# Nanobody design against a Mor domain protein from Weissella koreensis

Target sequence: MNEIDETLLNDAYFQIYVFLDKDKDKLVKFVDKFGEQQINFPVHLYDREKVVTYLSNKLANNQEIDVAFESRLLGYSKRWVNTILREYQKSKIQDEQNGKEDE

Starting nanobody (VHH): QVQLVESGGGLVQAGGSLRLSCAASGRTISKYIMGWFRQAQGKEREFVATIGPGGSLSYYTNSVKGRFTISRDDATNTVYLQMNSLKPEDTAIYYCAALLIRVSDDEVTGPGRYYWGQGTQVTVSS

Computed backbone of the complex, before any changes:
């Protein structure tokens, strides 16, 4: 394995190197795994659809939702979380009352 | 409209297994959260399991964890519930459900959709 010459690193990889405590072996492993790829880091750590599944499961299981806690845990605003909860309940009530859905 | 039809129910001895199927028609279910609920005689309908779009997340009520497995096959528009180590307390009508809530980074982007099947009876004898 070729030893990393840190003086030749571009700015992006130097920042990663510093984040890895200047551990050259870890940097080589990072480059082996993710190098030669375009990687975009989304604003939210957690995937939107998976978060909806998570919250929907709690509602389906009659679990109480602490909106402030879930907002901090999930990285989505309280408004966003409340909107999911509202749409879940509205969809369920409308189905039960009308027996008909989207045409 | 999504139509959901459950099948695979029946009578089975305790300790036995059954596989329930939920065939969906009308629309593809690939973007839907799918689930199974059950209702025993004289009791409220209770949650059993859910599976998210793409099948990467599954959740179960505590009483069925380790015994039941929910799965989906989006190519055939079908959801399954594999029920192993069945107990008499699993006796119930099992309902398939489909839920769609469309979201963006900032808000819900369309009205929710919730559909239920007609149910299939599962009876577990001691």
């Amino acid at each position: 394995m070729n030893e990393i010459d840190e003086t030749l690193l571009n700015d992006a990889y130097f920042q990663i190197y510093v984040f890895l405590d200047k551990d050259k072996d870890k940097l080589v492993k990072f480059v082996d795994k993710f190098g030669e790829q375009q990687i975009n880091f989304p604003v939210h750590l957690y995937d939107r659809e998976k978060v909806v599944t998570y919250l929907s499961n709690k509602l389906a299981n009659n679990q109480e939702i602490d909106v402030a806690f879930e907002s901090r845990l999930l990285g989505y605003s309280k408004r966003w979380v409340n909107t999911i909860l509202r749409e879940y309940q509205k969809s369920k009530i409308q189905d039960e009352q009308n027996g008909k859905e989207d045409e | 409209q999504v139509q959901l039809v459950e099948s695979g129910g029946g009578l089975v001895q305790a300790g036995g297994s059954l596989r329930l199927s939920c065939a969906a028609s009308g629309r593809t279910i690939s973007k839907y959260i799918m689930g199974w609920f059950r209702q025993a005689q004289g009791k409220e309908r209770e949650f059993v399991a859910t599976i998210g779009p793409g099948g990467s997340l599954s959740y179960y009520t505590n009483s069925v964890k380790g015994r039941f497995t929910i799965s989906r096959d989006d190519a055939t528009n079908t959801v399954y519930l594999q029920m192993n180590s069945l107990k008499p307390e699993d006796t119930a009508i099992y309902y398939c459900a489909a839920l769609l809530i469309r979201v963006s980074d900032d808000e819900v982007t369309g009205p929710g959709r919730y559909y239920w099947g007609q149910g299939t009876q599962v009876t577990v004898s001691s």

The target is a Mor transcription activator domain-containing protein, possibly represented here by a single domain. The site is mostly helical, drawing on target residues 48 to 61 and 80 to 96, with H44 and Y76 in loops. The starting nanobody has no reliable modelled position on the target.

All structures and binding effects described here are computed predictions, not measurements. Each candidate adds mutations to the working design, the best nanobody up to that point, and is compared with it. Numbering runs sequentially along each chain and follows no antibody scheme.

## The three CDRs and the helical surface

The first candidate combines K31->S in CDR1 with S104->I in CDR3, and is disfavored by the calculation. It removes a positive charge from one loop and adds a branched hydrophobic group to another. Neither it nor the starting design settles into a dependable pose, so there are no contacts to explain the difference. Both mutations are dropped.

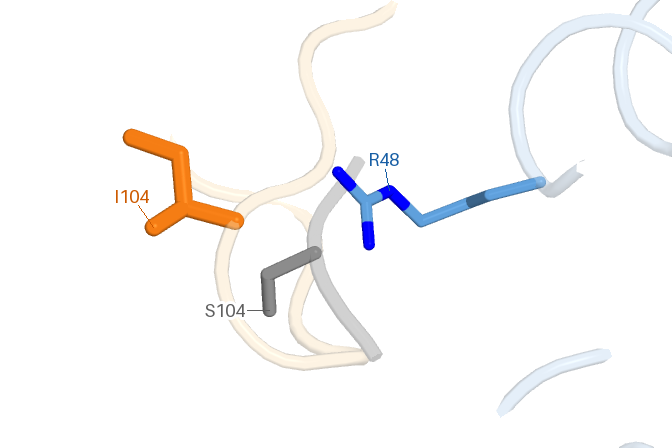
S104->I near target R48, with the old side chain in gray, the new one in orange and target residues in blue. The close-ups each come from a single predicted structure, whose polar contacts are dashed; the text counts only contacts that most of the models share.

T50->W, in CDR2, is predicted to improve binding. A defined complex now emerges, in which the tryptophan lies against target N57 and A60 and hydrogen bonds to the backbone of target S56. Threonine is short and partly polar, so a longer, more hydrophobic side chain probably gives the nanobody a better way to rest on this helix. This candidate becomes the working design.

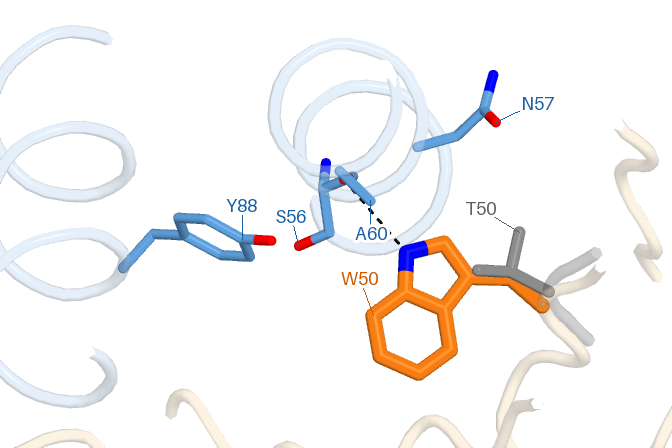
T50->W with target S56, N57, A60 and Y88.

Y115->R, at the end of CDR3, is predicted to be harmful. The tyrosine only grazes target D95, and arginine might be expected to pair with that acid. Instead the complex loses its defined pose, so a positive charge here is not sufficient in this background. The tyrosine stays.

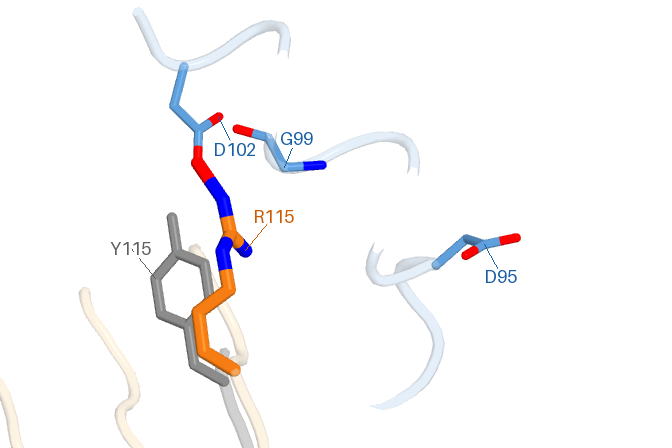
Y115->R with target D95, G99 and D102.

The calculation strongly disfavors I33->Y in CDR1. Isoleucine sits against target V52 and T53, a good match for their small, branched side chains. With tyrosine, the nanobody can no longer be placed reliably. The likely reason is that the space suits a compact hydrophobic residue and cannot take a long ring with a polar tip. I33 is kept.

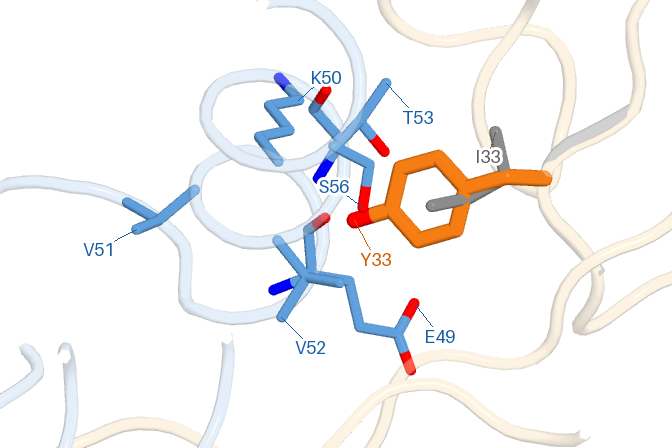
I33->Y overlaid on the earlier design's pose, with target E49 through T53 and S56.

Y115->A is predicted to impair binding severely, and no dependable pose remains. The marginal contact between the tyrosine and target D95 does not explain so large an effect. A long side chain may help support the end of CDR3, which alanine cannot do. The working design is unchanged.

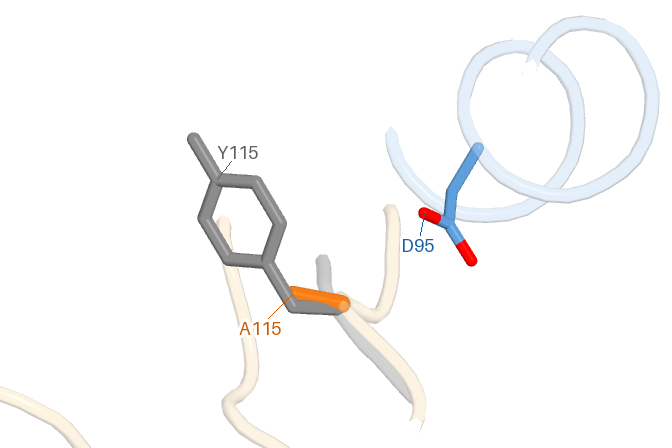
Y115->A overlaid on the earlier design's pose, with target D95.

## CDR2 along target residues 50 to 57

Y59->S, in CDR2, is predicted to be deleterious. The tyrosine spans target T53, Y54 and N57, whereas serine reaches only N57. More distant contacts go too: binder F37 leaves target A60, and binder Y114 loses its packing and hydrogen bond with target Y88. This suggests that the broad ring helps seat the whole nanobody, and it is retained.

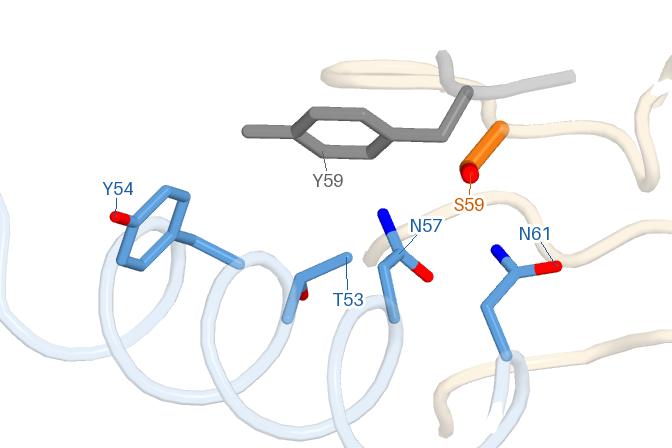
Y59->S with target T53, Y54, N57 and N61.

Pairing L57->I in CDR2 with G110->S in CDR3 is predicted to be highly deleterious. In the working design, the leucine rests on target K50 and T53, while the glycine just brushes target E87. The candidate has no reliable pose. Isoleucine branches closer to the backbone and serine restricts a flexible loop position, so either could be responsible. Neither is carried forward.

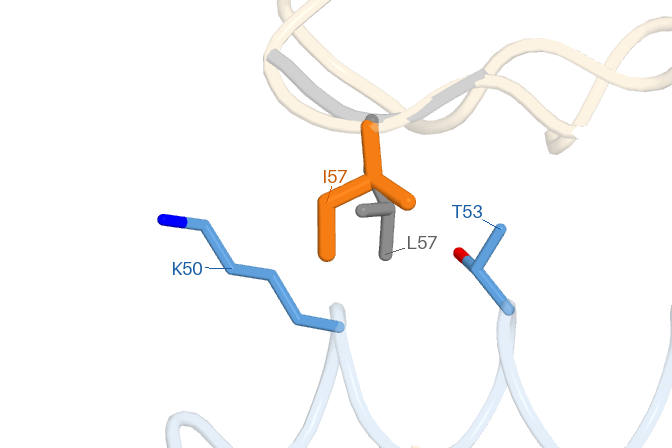
L57->I overlaid on the earlier design's pose, with target K50 and T53.

## CDR3 and the helix around target Y88

Y114->F, in CDR3, is favored by the calculation. Removing the hydroxyl costs a hydrogen bond to target Y88, but the ring still lies against target Y88, S91 and K92, and binder W116 gains contact with target K92. The ring therefore seems to be the useful part, and without its hydroxyl it may settle more comfortably on the helix. F114 joins the working design.

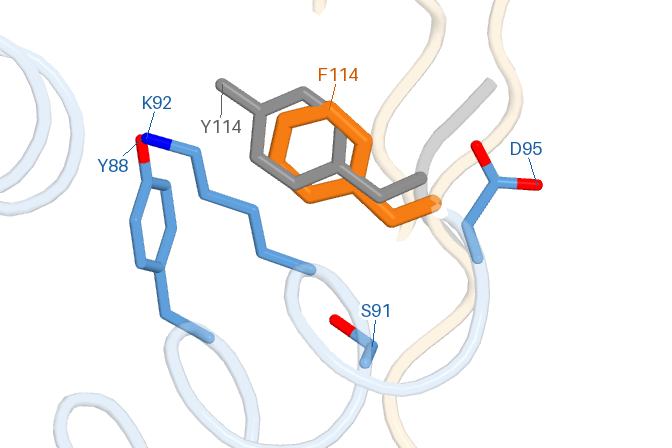
Y114->F with target Y88, S91, K92 and D95.

The next candidate carries two CDR3 mutations, V108->H and F114->R, and is predicted to impair binding. Valine covers target T83 and I84, but the more polar histidine makes no lasting contact. Arginine hydrogen bonds to target Y88 and S91 and packs against both, though no longer against K92.

Elsewhere, binder F37 separates from target A60, binder I101 leaves target I84, and the backbone of binder V103 loses its hydrogen bond to target R48. The new polar contacts apparently do not make up for these losses, although the blame cannot be divided between the mutations. Both are discarded.

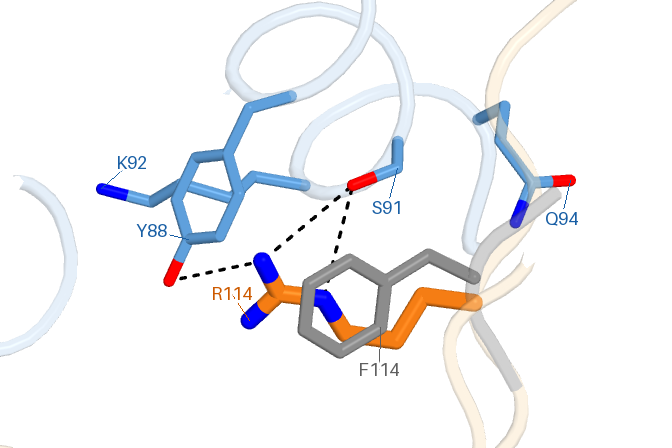
F114->R with target Y88, S91, K92 and Q94.

Together, L99->F and Y115->K in CDR3 are predicted to be beneficial. Leucine touches only target Y88, while the larger phenylalanine reaches both S56 and Y88, bridging two helical segments of the target. Lysine turns the glancing contact with target D95 into a salt bridge.

The neighbors adjust as well. Binder W50 trades its hydrogen bond to the backbone of target S56 for one to the side chain, and gains target Y88 while leaving A60. Binder I101 loses contact with target Y88. Both mutations enter the working design, but neither can be credited alone, particularly as arginine at 115 is disfavored in the earlier background.

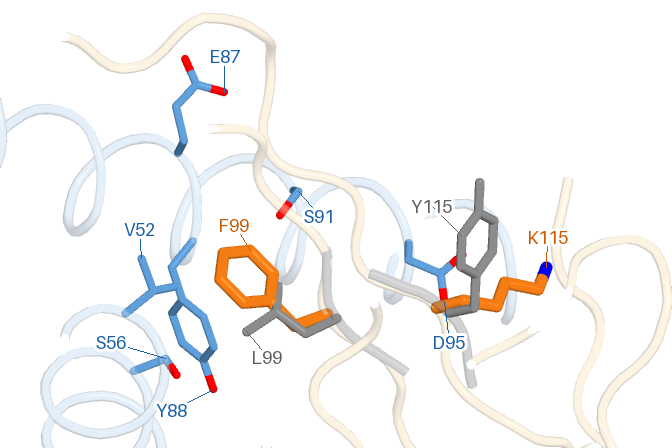
L99->F and Y115->K with target V52, S56, E87, Y88, S91 and D95.

## CDR1 and CDR2 around target T53

G52->H with Y59->P, both in CDR2, is strongly disfavored by the calculation. The glycine lies just within reach of target T53, and the tyrosine covers target T53, Y54 and N57. With both replaced, the pose is no longer defined. Histidine may crowd the helix, while proline removes the aromatic surface and could distort the binder's backbone. The two effects cannot be separated, and both original residues stay.

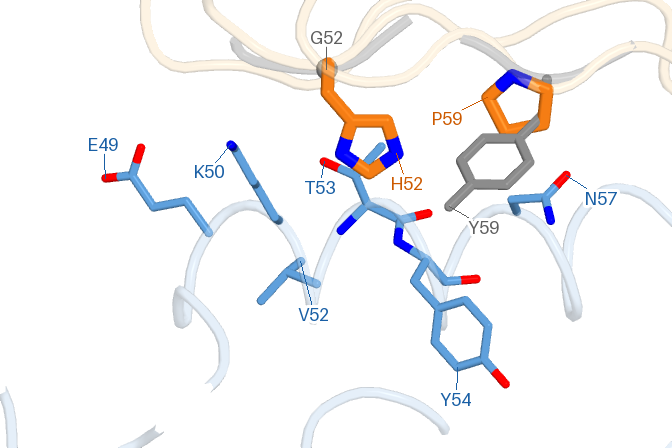
Y59->P and G52->H overlaid on the earlier design's pose, with target E49, K50, V52, T53, Y54 and N57.

W50->L, in CDR2, is predicted to be neutral. Leucine still packs against target S56 and N57, but lacks the tryptophan's hydrogen bond to S56 and its contact with target Y88. Binder F99 also leaves target S56, and binder I101 leaves target V52. That these losses cost so little suggests that hydrophobic bulk at position 50 matters more than the hydrogen bond. With no clear gain, the working design keeps W50.

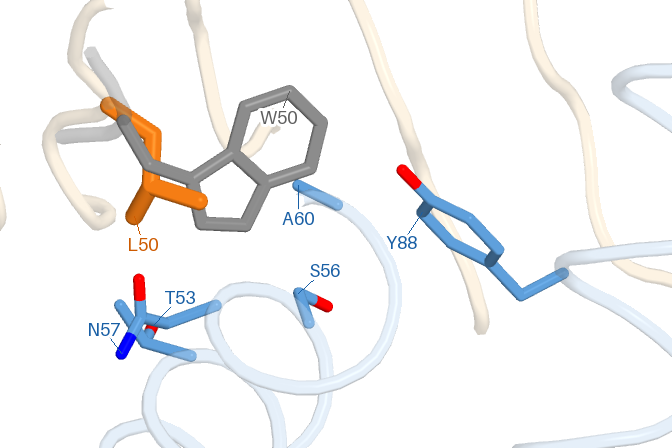
W50->L with target T53, S56, N57, A60 and Y88.

I33->R, in CDR1, is predicted to be very harmful. The isoleucine's fit against target V52 and T53 gives way to an uncertain pose. Arginine and tyrosine differ chemically, but both are longer than isoleucine and end in a polar group, which supports the idea of a tight, nonpolar space. The mutation is not adopted.

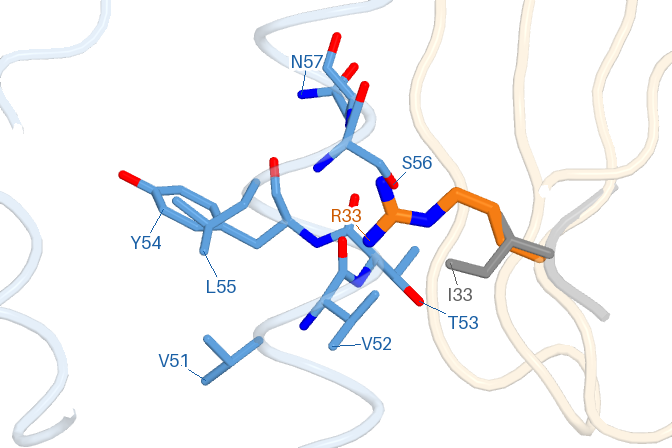
I33->R overlaid on the earlier design's pose, with target V51 through N57.

## The aromatic contacts and the edge at target R48

On its own, F114->R in CDR3 is disfavored by the calculation. Arginine keeps the packing against target Y88, S91 and K92 and adds a hydrogen bond to Y88. However, binder K115 loses its salt bridge with target D95, and binder W116 loses both its contact with target K92 and its backbone hydrogen bond to D95. A flat, uncharged ring may be better at holding these neighbors in place, so F114 remains.

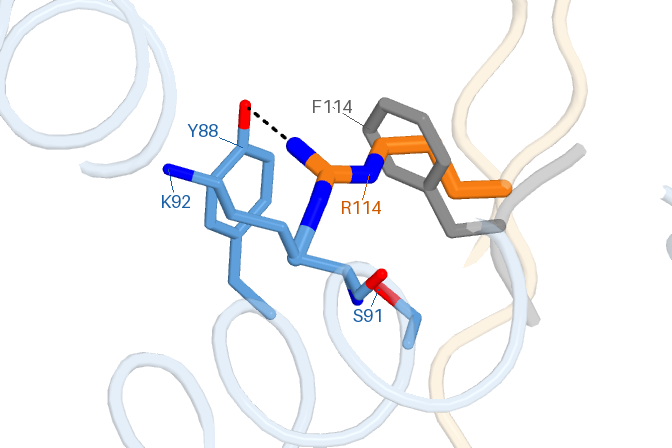
F114->R with target Y88, S91 and K92.

Y59->K, in CDR2, is predicted to impair binding greatly. The tyrosine's contacts with target T53, Y54 and N57 are replaced by no dependable arrangement at all. Lysine has length but offers a narrow chain and a charge in place of a broad face. Taken with the serine result, this points to the ring as the important feature, and Y59 stays.

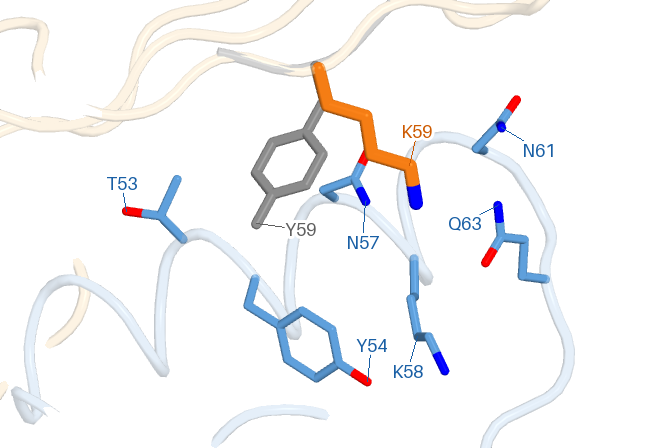
Y59->K overlaid on the earlier design's pose, with target T53, Y54, N57, K58, N61 and Q63.

F114->I, in CDR3, is predicted to be strongly deleterious. Phenylalanine lies across target Y88, S91 and K92, but the isoleucine candidate cannot be positioned with confidence. Hydrophobicity alone is apparently not enough, and the shorter, branched side chain probably cannot cover the same stretch of helix. The working design keeps its phenylalanine.

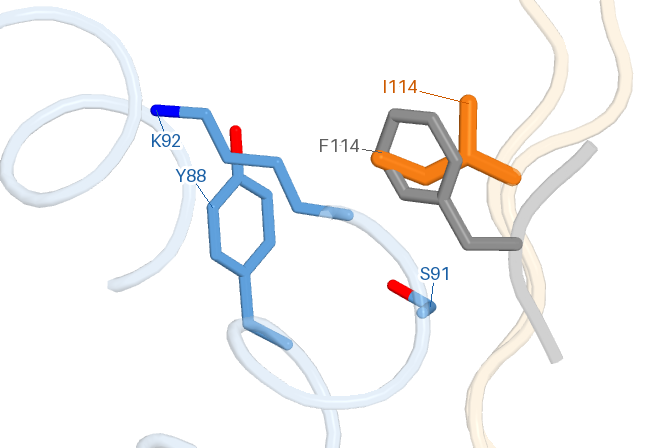
F114->I with target Y88, S91 and K92.

The calculation heavily disfavors P53->L in CDR2 combined with D105->I in CDR3. The proline hardly meets target T53, while the aspartate rests against target H44 and forms a salt bridge with target R48. The candidate has no well-defined pose. Isoleucine cannot supply that charge pairing, but losing the proline could also reshape CDR2, so the cause is unresolved. Both mutations are set aside.

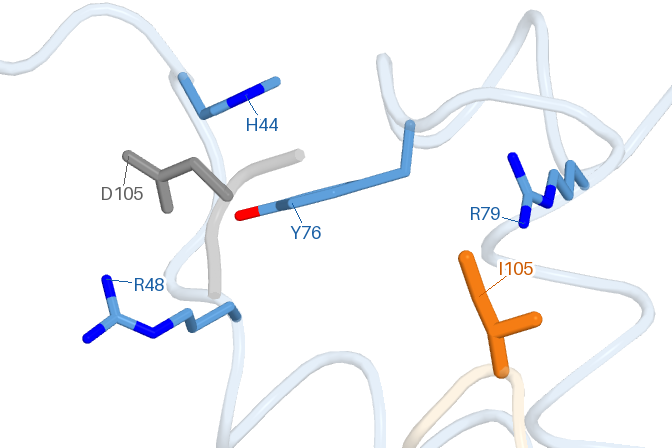
D105->I overlaid on the earlier design's pose, with target H44, R48, Y76 and R79.

## The resulting interface

The best design overall carries T50->W, L99->F, Y114->F and Y115->K. It is predicted to bind far better than the starting nanobody, although confidence in its modelled interface is only moderate.

Final nanobody: QVQLVESGGGLVQAGGSLRLSCAASGRTISKYIMGWFRQAQGKEREFVAWIGPGGSLSYYTNSVKGRFTISRDDATNTVYLQMNSLKPEDTAIYYCAAFLIRVSDDEVTGPGRFKWGQGTQVTVSS

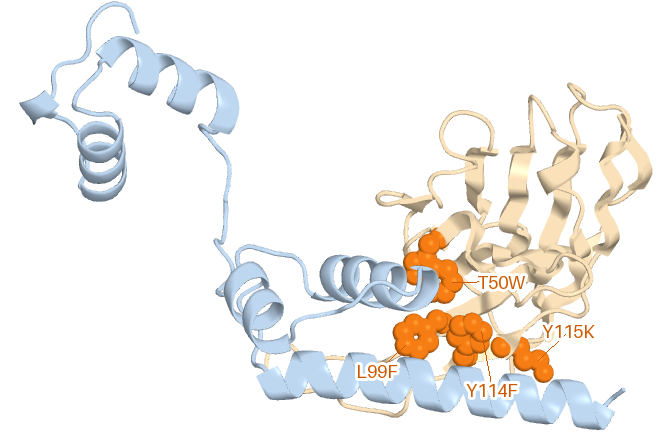
The whole final complex, with the target in pale blue, the binder in pale orange and side chains that differ from the start as orange spheres.

## What the target wants from a binder

The predictions favor broad, mostly hydrophobic coverage of the target's helices. On the segment from target V52 to N57, this means a compact isoleucine at binder position 33, an aromatic ring at 59, and a large hydrophobic residue at 50, where tryptophan and leucine do about equally well. Binder L57 and the framework residues F37 and F47 extend the covered surface.

Across target Y88, S91 and K92, the calculation prefers phenylalanine at binder position 114. F99 and K115 are favored as a pair, the first bridging target S56 and Y88 and the second pairing with target D95, beside binder W116. Binder I101, V103 and V108 surround target I84, and binder D105 pairs with target R48, though none of these four is tested alone.

The predictions argue against long, polar-tipped residues at binder position 33, giving up the ring at 59 or 114, and shrinking 115 to alanine. They also give no reason to chase hydrogen bonds at the expense of fit: at position 114, the tyrosine and arginine that bond to target Y88 both fare worse than a plain phenyl ring.